The chemical problem at this site was one of contrasts. A greasy patch lay on the target's helices, a cluster of acidic side chains sat beside it, and a short loop next to both was rich in lysine. A binder had to bury hydrophobic groups in the first, offer positive charge to the second and negative or polar groups to the third, all at once. The target was an NTP pyrophosphohydrolase MazG-like domain-containing protein, of which the sequence shown may be a single domain. Everything said here about structure and binding came from computed models; nothing was measured.

Target sequence: MTIKQAQQWVHEAWKKSPKQGISERDELLFLLEEIGEVARAIRILNGNKPGAKLEDELEKEFGDILLSLLTLANRYSIDLEKGFAKTKASVEARYVVGPK

Starting antibody Fv: VH: QVQLPESGPRLVKPSETLSLTCSVSGESVINDDYANTWIRQHPGKGLEWIGNINFKGNTNYSPSLKTRLTISIDTSKNQFYLRLNSATAADTAVYYCARADIEAFGPFRFSYTIDVWGQGTTVTVSS VL: DIVMTQSPLSLPVTPGEPASISCRSSQSLRFKRRYNFLDWYLQKPGQSPQLLIYLASNRYSGVPDRFSGSGSGTYFTLKISRVEAEDVGVYYCMQSFEFPFTFGQGTKVEIK

In silico complex, binder last:
């Protein structure tokens, strides 16, 4: 699945959402909450916080971050593949990762 | 004050269609915050969620009833409806319409808290 | 379907004393660690159900502070710190985590 395909899947799933009046601000807050869940999971895995956290739950939590990011990007009509291509090109220019 | 009176025939013959109307007053059903909900309570038993509908016509049905069940909405009349085909004695119950408040917790994660209940109407399926 | 199991099913109480009702789900109702999609309802004799507690621990508007909810994941508790005569009826938990939404069997609270 490409980033473009994932954004399209999210777009189609949104059409069936029971609630479409969710603000872009709230979608950003949802993304921040998912990042917080990953941070907690990492602290547990590293022994810095008590709890039991399975590694496959961490994969799902990263998936939840991605879902929230795709949703937020769709709300602002952002093409994430194009955005990442710009960032990748900038990194390559700074570090000369490939031939110029 | 939001009210959700149920109405419809109180006696339904076996194999016929059970049909109920919920007449919403005190607010418009054209509202992204709510799911219009049907719940029933069998004699001497607990509550059973039947299904819901939003104002755009999107539905969720209990799998046990899905093949016989239609929930619909008429926003111009501020009403939503329950239709349950091929009634049997097992469908004898008190039927409630209800309002569920929809709160978002993620892009596709929602709670449905039933904060307003109708008074309930008893439907008996009997020969 | 998520099965909701309440205990006890019958709870005779003396006014002024505490009461506790438990609700167990066959699957976790938790999302983002702190959101639990479990609500509590009271059906007083001859009345429609009414909302008491939503999202495991939040009292609905107008519900007395003697009612409290707690729990997470698969196990939840409703407590009444001092039972009053008006608290009699059948208490139900309901999950709204996945369709179809399901209720517990009910706990009948009555004065002994």
């Amino acid at each position: 699945m490409t980033i473009k395909q994932a954004q399209q899947w999210v777009h189609e799933a949104w059409k069936k959402s029971p609630k479409q009046g969710i603000s872009e601000r709230d979608e950003l807050l949802f993304l921040l909450e998912e990042i917080g869940e990953v941070a907690r999971a990492i602290r547990i895995l590293n022994g810095n916080k008590p709890g039991a956290k399975l590694e496959d739950e961490l994969e799902k939590e990263f998936g939840d971050i991605l879902l929230s990011l795709l949703t937020l990007a769709n709300r602002y009509s952002i093409d994430l593949e194009k955005g990442f291509a710009k960032t990748k090109a900038s990194v390559e220019a700074r570090y000369v990762v490939g031939p110029k | 004050q939001v009210q959700l009176p149920e109405s419809g025939p109180r006696l339904v013959k076996p194999s016929e269609t059970l049909s109920l109307t919920c007449s919403v007053s005190g607010e418009s059903v054209i509202n992204d915050d709510y799911a219009n909900t049907w719940i029933r309570q069998h004699p001497g038993k607990g509550l059973e969620w039947i299904g819901n509908i939003n104002f755009k016509g999107n539905t969720n049905y209990s799998p046990s009833l899905k093949t016989r069940l239609t929930i619909s909405i008429d926003t111009s009349k501020n009403q939503f409806y329950l239709r349950l085909n091929s009634a049997t004695a097992a469908d004898t119950a008190v039927y409630y319409c209800a309002r569920a408040d929809i709160e978002a917790f993620g892009p596709f994660r929602f709670s449905y808290t039933i904060d307003v209940w109708g008074q309930g109407t008893t439907v008996t399926v009997s020969s | 379907d998520i099965v909701m199991t309440q205990s006890p099913l019958s709870l005779p109480v003396t006014p002024g004393e505490p009461a506790s009702i438990s609700c167990r789900s066959s699957q976790s109702l938790r999302f983002k660690r702190r959101y639990n999609f479990l609500d509590w309802y009271l059906q007083k004799p001859g009345q429609s159900p009414q909302l008491l507690i939503y999202l495991a621990s939040n009292r609905y508007s107008g519900v007395p502070d003697r009612f409290s909810g707690s729990g997470s994941g698969t196990y939840f508790t409703l407590k009444i710190s001092r039972v009053e005569a008006e608290d009699v009826g059948v208490y139900y938990c309901m999950q709204s985590f996945e369709f179809p939404f399901t209720f517990g069997q009910g706990t009948k609270v009555e004065i002994k």

Residues were numbered sequentially along each chain as shown. On the target, V10, A13, W14, F30 and L67 formed the greasy patch, E33, E34, E37, E61 and D64 the acidic cluster, and S17 to I22 the loop, with K15 and K16 just before it. Each step below was made on the running best, which at first was the starting design.

The first step was the mutation F105->W in CDR-H3 of VH. F105 had made only marginal contact with target F30 and E33. The F105->W variant was scored against the running best, and its predicted binding was judged equivalent. W105 stayed at the same margin, so a larger aromatic ring probably found little extra surface to cover. The running best was unchanged.

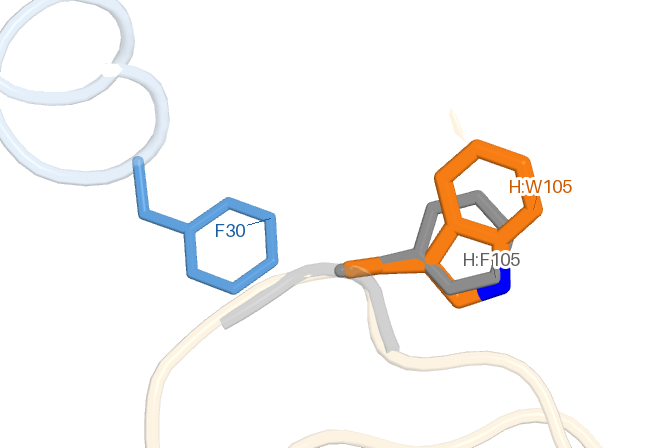
The close-up shows VH F105->W near target F30, with the old side chain in gray, the new one in orange and the target in blue. Throughout, dashed lines are the polar contacts of just the one model drawn; the text goes by what most predictions agree on, which may be fewer bonds.

The next step joined three VH mutations: N58->S in CDR-H2, and I102->L and F105->Y in CDR-H3. N58 had grazed target K15, K16 and S17; I102 had rested on K19 and bonded to it through its backbone; F105 was again marginal. The predicted effect of the set on binding was listed as null. L102 kept the backbone bond and also reached P18, while S58 and Y105 stayed peripheral. Leucine and isoleucine are similar in size and greasiness, which may be why the loop accepted either. None of the three was kept.

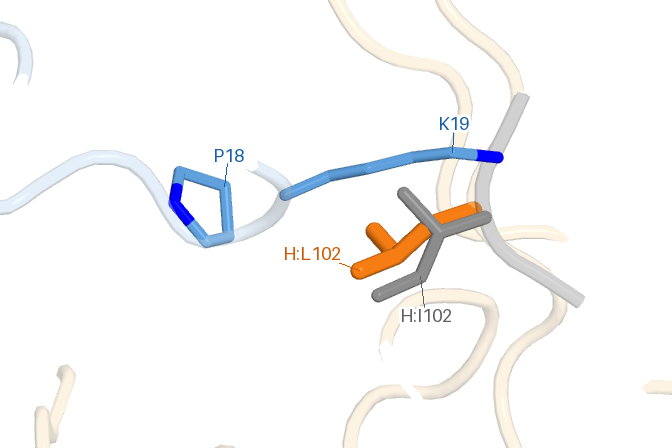
The close-up shows VH I102->L against target P18 and K19.

F31->W in CDR-L1 of VL followed. F31 had only brushed target E34. I would call F31->W neutral for predicted binding of the target. W31 touched E34 just as lightly, and neighboring VL K32 exchanged its salt bridge with E33 for one with D64. An acidic cluster offers a lysine several partners, which may explain the even result. F31 stayed.

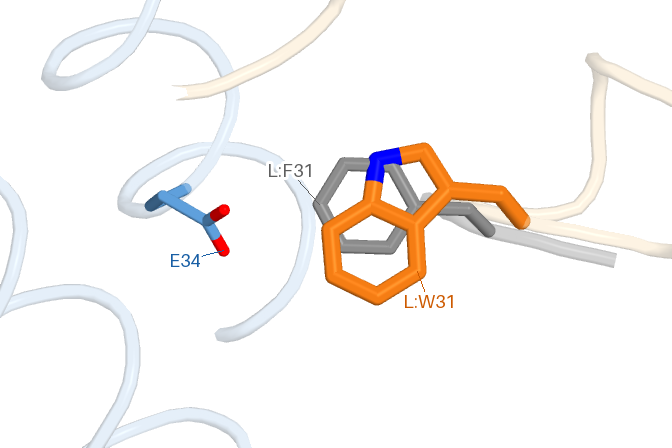
The close-up shows VL F31->W beside target E34.

D33->E in CDR-H1 of VH came next. D33 had formed a salt bridge with target K19. Re: D33->E on this binder, it was predicted to bind the target just like the running best. E33 kept the salt bridge, as expected of a side chain with the same charge. D33 remained in the running best.

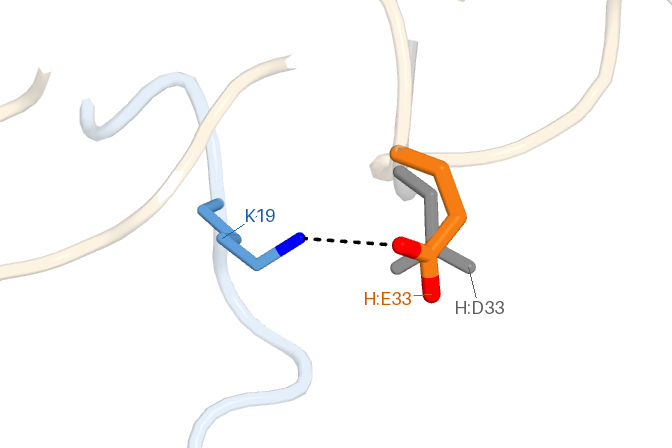
The close-up shows VH D33->E facing target K19.

The same residue was then changed by D33->N, again starting from the salt bridge with target K19. With D33->N, the binder was predicted to hold the target just as firmly. N33 replaced the salt bridge with a hydrogen bond to K19, so a polar partner without charge was perhaps sufficient here. The running best kept D33.

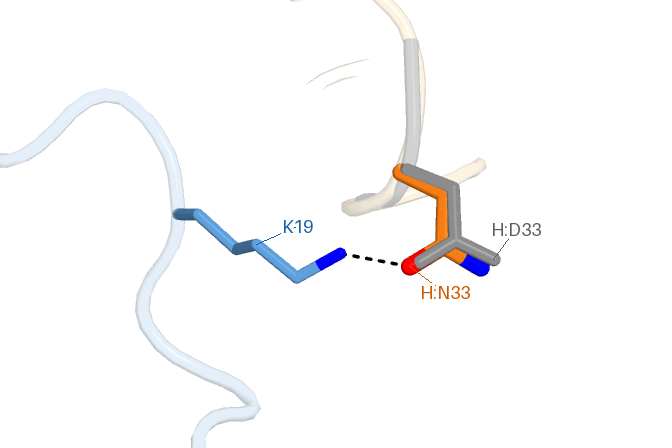
The close-up shows VH D33->N facing target K19.

Three mutations came together in the following step: D33->Q and K56->E in VH, and K32->W in VL. D33 had its salt bridge with target K19, K56 a hydrogen bond to Q20, and K32 salt bridges with E33 and E34 as well as contact with E37. Our calculations indicated that the set disfavored complex formation with the target. Q33 still hydrogen-bonded to K19, but E56 only skirted Q20, and W32 lay against E34 and E37 without any charge pairing. VH D32 also lost its contact with K19, and VL Y35 its hydrogen bond to E33. Loss of positive charge beside the acidic cluster was a plausible contributor, though the three changes could not be separated. All were dropped.

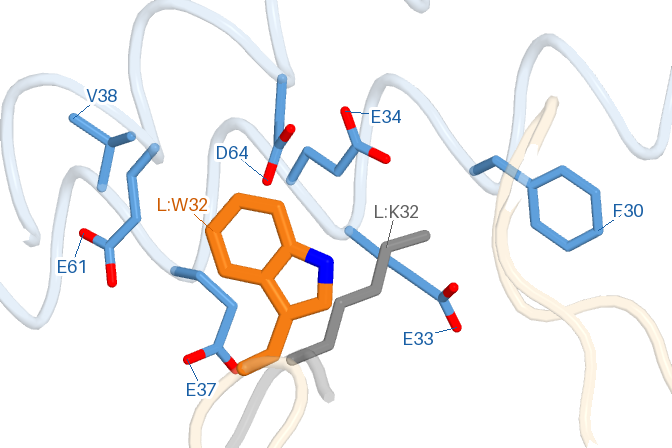
The close-up shows VL K32->W among target residues F30, E33, E34, E37, V38, E61 and D64.

In CDR-L1, R34->K was tried on VL. R34 had approached target E33 without firm contact. The R34->K variant was scored against the running best, and its modelled binding was judged equivalent. K34 had no steady contact with the target, consistent with a position that contributed little in this design. R34 stayed.

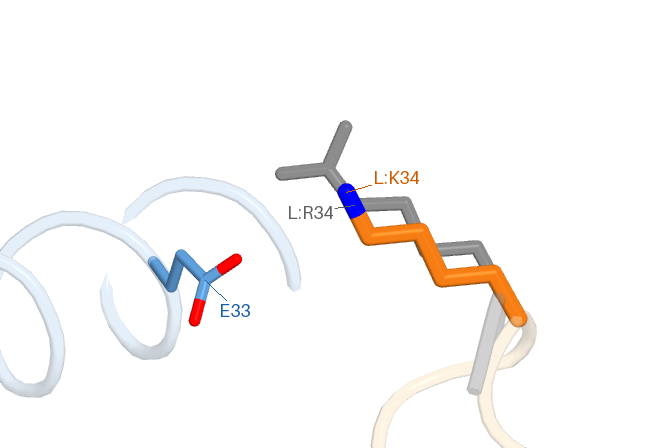
The close-up shows VL R34->K near target E33.

D32->Y in CDR-H1 of VH was next. D32 had lain against target K19 and Q20, with its side chain hydrogen-bonded to the backbone of Q20 and G21. The predicted effect of D32->Y on binding was listed as null. Y32 kept only the contact with Q20, while VH K56 turned from Q20 to the backbone of K15 and S17 and VH I102 reached P18. These new contacts may have offset the lost ones. D32 was retained.

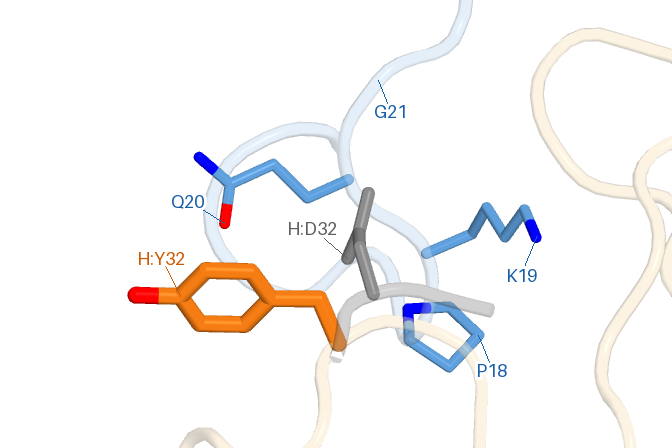
The close-up shows VH D32->Y near target P18, K19, Q20 and G21.

Another joint step combined N58->P and F110->L in VH with Y35->R in VL. N58 had grazed target K15, K16 and S17; F110, in CDR-H3, had covered P18, K19 and I22; Y35 had hydrogen-bonded to E33. I would call the set a loser for predicted binding of the target. P58 settled on K16, L110 no longer reached I22, and R35 had no steady contact. The smaller, non-aromatic side chain at VH 110 may have covered the loop less well, but the step did not isolate it. The running best stood.

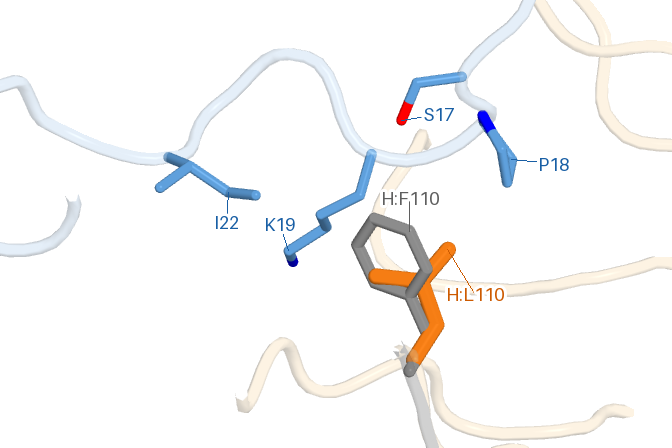
The close-up shows VH F110->L over target S17, P18, K19 and I22.

Three VH mutations followed: D33->Y, G106->R and F110->N. D33 had its salt bridge with target K19, G106 merely neared F30, and F110 covered P18, K19 and I22. Re: this set on the binder, it was predicted to bind the target more loosely. R106 did form salt bridges with E33 and E34, but Y33 and N110 were left with only slight contact at the loop. Putting a polar side chain where a greasy one had been was a likely cost, though blame could not be divided. None was carried forward.

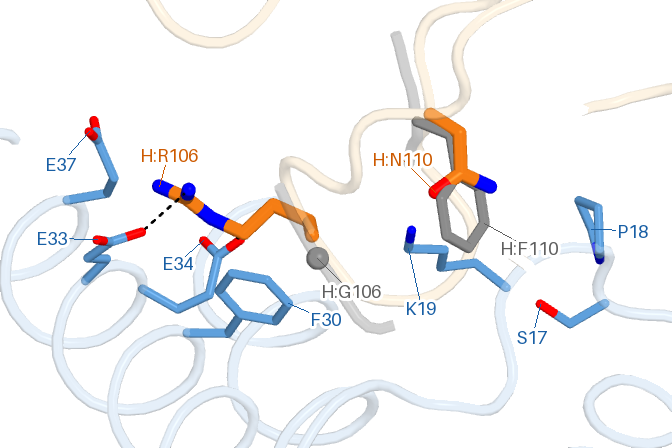
The close-up shows VH G106->R and F110->N, with target S17, P18, K19, F30, E33, E34 and E37.

R33->G in CDR-L1 of VL came after that. R33 had rested against target R40, a neighbor of like charge. With R33->G, the binder was predicted to hold the target just as firmly. G33 only skimmed E37. Giving up the contact while also removing the repulsion may have balanced out. R33 stayed.

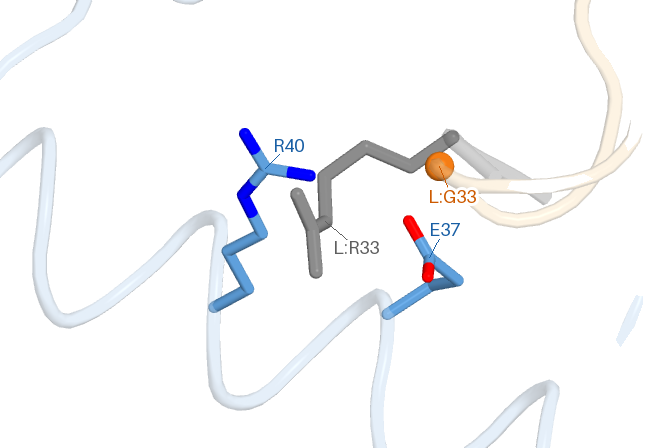
The close-up shows VL R33->G near target E37 and R40.

The mutation N54->D was made in CDR-H2 of VH, where N54 had only skirted target S17 and P18. Our calculations indicated that N54->D favored complex formation with the target. D54 lay against P18, and its neighbor VH F55 gained contact with P18 and K19. K56 lost its bond to Q20. No salt bridge from D54 appeared, but a negative charge near several lysines could still have helped. N54->D was carried forward, and this design became the running best.

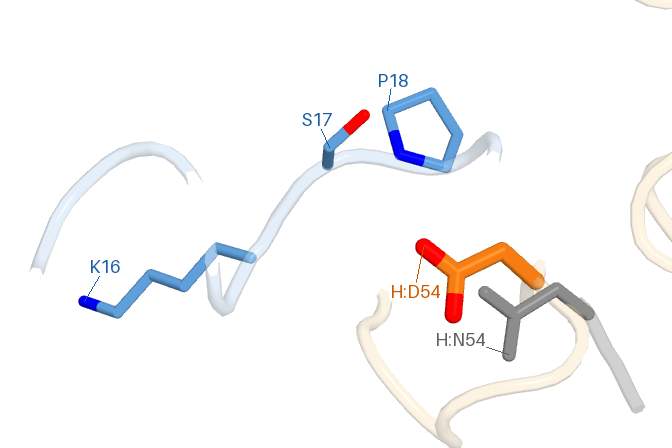
The close-up shows VH N54->D near target K16, S17 and P18.

On that design, three VH mutations were joined: K56->T, I102->F and G106->Y. K56 had by then hydrogen-bonded to the backbone of target K15 and S17, I102 rested on P18 and K19 with a backbone bond to K19, and G106 sat near F30. The variant was scored against the running best, and its predicted binding was judged far worse. The model settled on no reliable placement for the complex, so there were no new contacts to interpret and no single mutation to blame. All three were discarded.

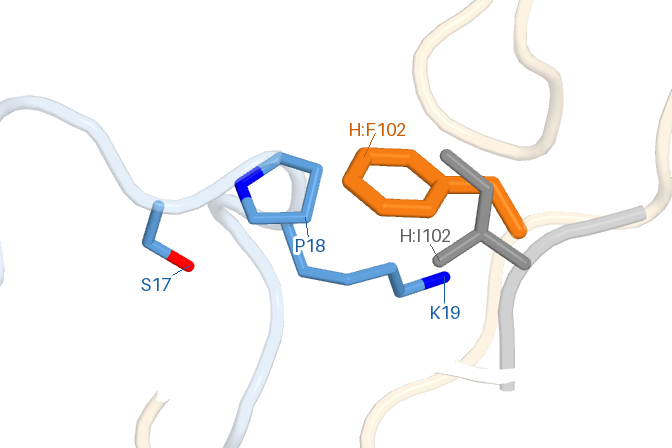
The close-up shows VH I102->F laid onto the earlier design's pose, near target S17, P18 and K19.

The next set was K56->N and F105->L in VH with Y35->H in VL. K56 had bonded to the backbone of target K15 and S17, F105 was marginal to F30 and E33, and Y35 had hydrogen-bonded to E33. The predicted effect of the set on binding was listed as favorable. N56 kept both backbone hydrogen bonds, L105 stayed marginal, and H35 lost steady contact. VL K32 gained salt bridges with E61 and D64, which may have contributed, though the credit could not be assigned to one mutation. All three were carried forward.

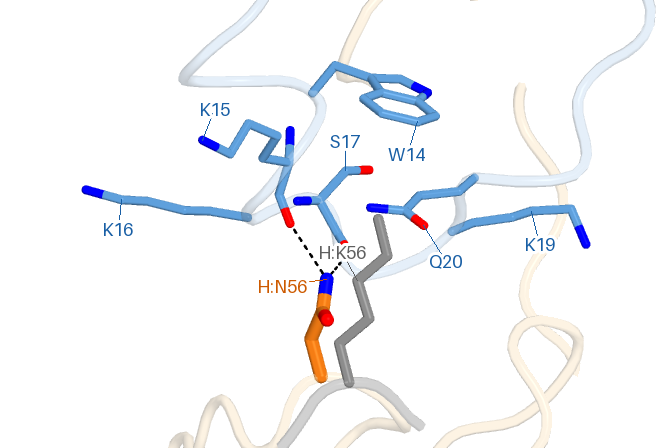
The close-up shows VH K56->N near target W14, K15, K16, S17, K19 and Q20.

G106->R was then made alone in CDR-H3 of VH, where G106 had only neared target F30. I would call G106->R a winner for predicted binding of the target. R106 lay along E33 and E34 and formed salt bridges with both, a natural match of positive to negative charge. The same contacts had appeared in the earlier set with D33->Y and F110->N, so the arginine was probably not what had weakened that set. G106->R joined the running best.

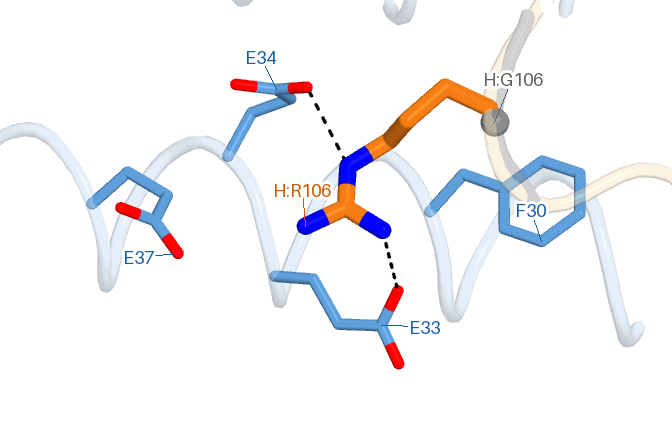
The close-up shows VH G106->R reaching target E33 and E34, with F30 and E37 nearby.

F110->I returned to CDR-H3 of VH, where F110 now covered target P18 and K19. Re: F110->I on this binder, it was predicted to bind the target far more loosely. I110 kept P18 but lost K19. Isoleucine is greasy too, so the missing aromatic ring was the likelier cause. F110 stayed.

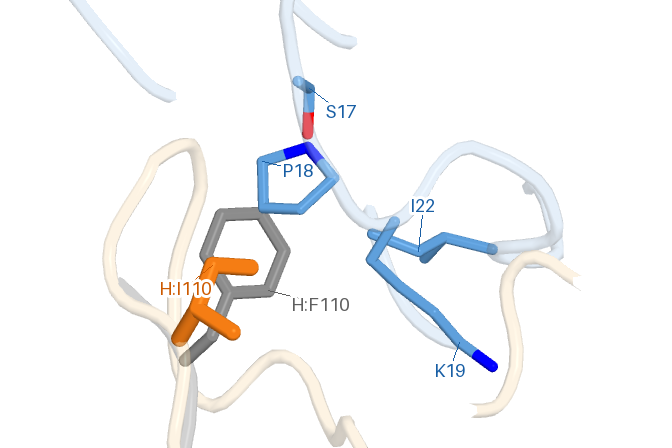
The close-up shows VH F110->I over target S17, P18, K19 and I22.

F110->D addressed the same contacts with target P18 and K19. With F110->D, the binder was predicted to hold the target far less firmly. D110 only skirted S17, P18 and K19, and VH D32 lost its contact with K19. Negative charge beside a lysine evidently did not make up for the lost hydrophobic cover. F110 was kept again.

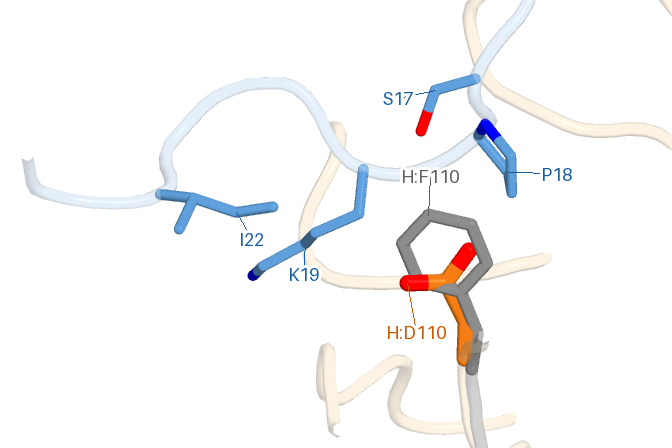
The close-up shows VH F110->D over target S17, P18, K19 and I22.

L105->K, also in CDR-H3 of VH, altered a residue marginal to target F30 and E33. Our calculations indicated that L105->K was neutral toward complex formation with the target. K105 remained marginal and VL K32 lost its salt bridge with E61; the contacts did not show what balanced that loss. L105 stayed.

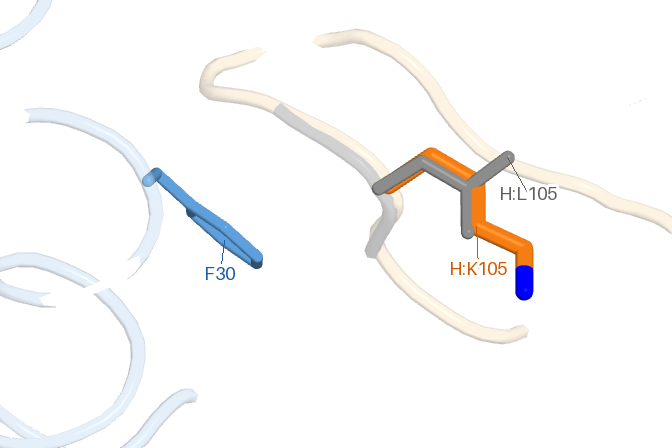
The close-up shows VH L105->K near target F30.

The best design overall was therefore the one reached with G106->R. It carried N54->D, K56->N, F105->L and G106->R in VH and Y35->H in VL, and was predicted to bind far better than the start.

Final design: VH: QVQLPESGPRLVKPSETLSLTCSVSGESVINDDYANTWIRQHPGKGLEWIGNIDFNGNTNYSPSLKTRLTISIDTSKNQFYLRLNSATAADTAVYYCARADIEALRPFRFSYTIDVWGQGTTVTVSS VL: DIVMTQSPLSLPVTPGEPASISCRSSQSLRFKRRHNFLDWYLQKPGQSPQLLIYLASNRYSGVPDRFSGSGSGTYFTLKISRVEAEDVGVYYCMQSFEFPFTFGQGTKVEIK

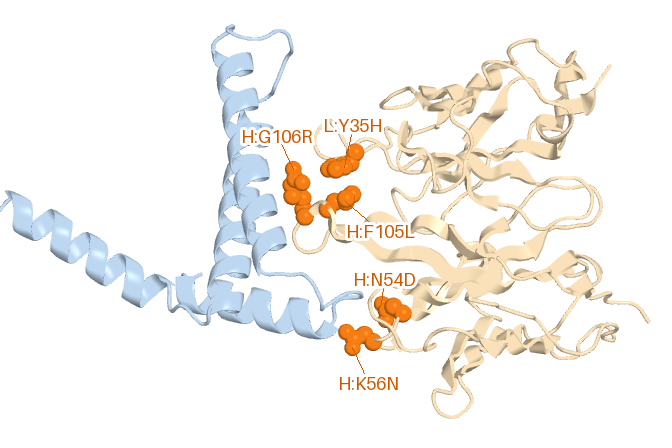
The whole final complex is shown with the target in pale blue, the binder in pale orange and the side chains that differ from the start as orange spheres.

Taken together, the predictions favored a binder that met each part of the site with its own chemistry. At the loop, VH 110 called for phenylalanine: isoleucine and aspartate each failed badly alone, and leucine and asparagine appeared only in weakened sets. VH 54 favored aspartate near the lysines. VH 33 needed a polar group for target K19, with aspartate, glutamate and asparagine equivalent, while glutamine and tyrosine occurred only in sets that lost ground. At VH 56, asparagine preserved the hydrogen bonds to the loop's backbone, but its own share of the gain remained unknown.

At the acidic cluster, the predictions favored positive charge. Arginine at VH 106 was the clearest case, and VL K32 paired with several acids, although its replacement by tryptophan was never tested alone. On the greasy patch, VH F108 covered V10, A13, W14 and L67 throughout; it was never varied, so its importance was inferred from contacts only.

Other positions were forgiving. VH 105 accepted aromatic, aliphatic and charged side chains, and single changes at VL 31, 33 and 34 made no predicted difference. The hydrogen bond from VL Y35 to E33 was dispensable, since an improved design lacked it. What the predictions advised against most firmly was giving up the aromatic ring at VH 110; they also gave reason for caution about removing positive charge beside the acids, and about changing several contact residues at once, which hid the cause of any loss.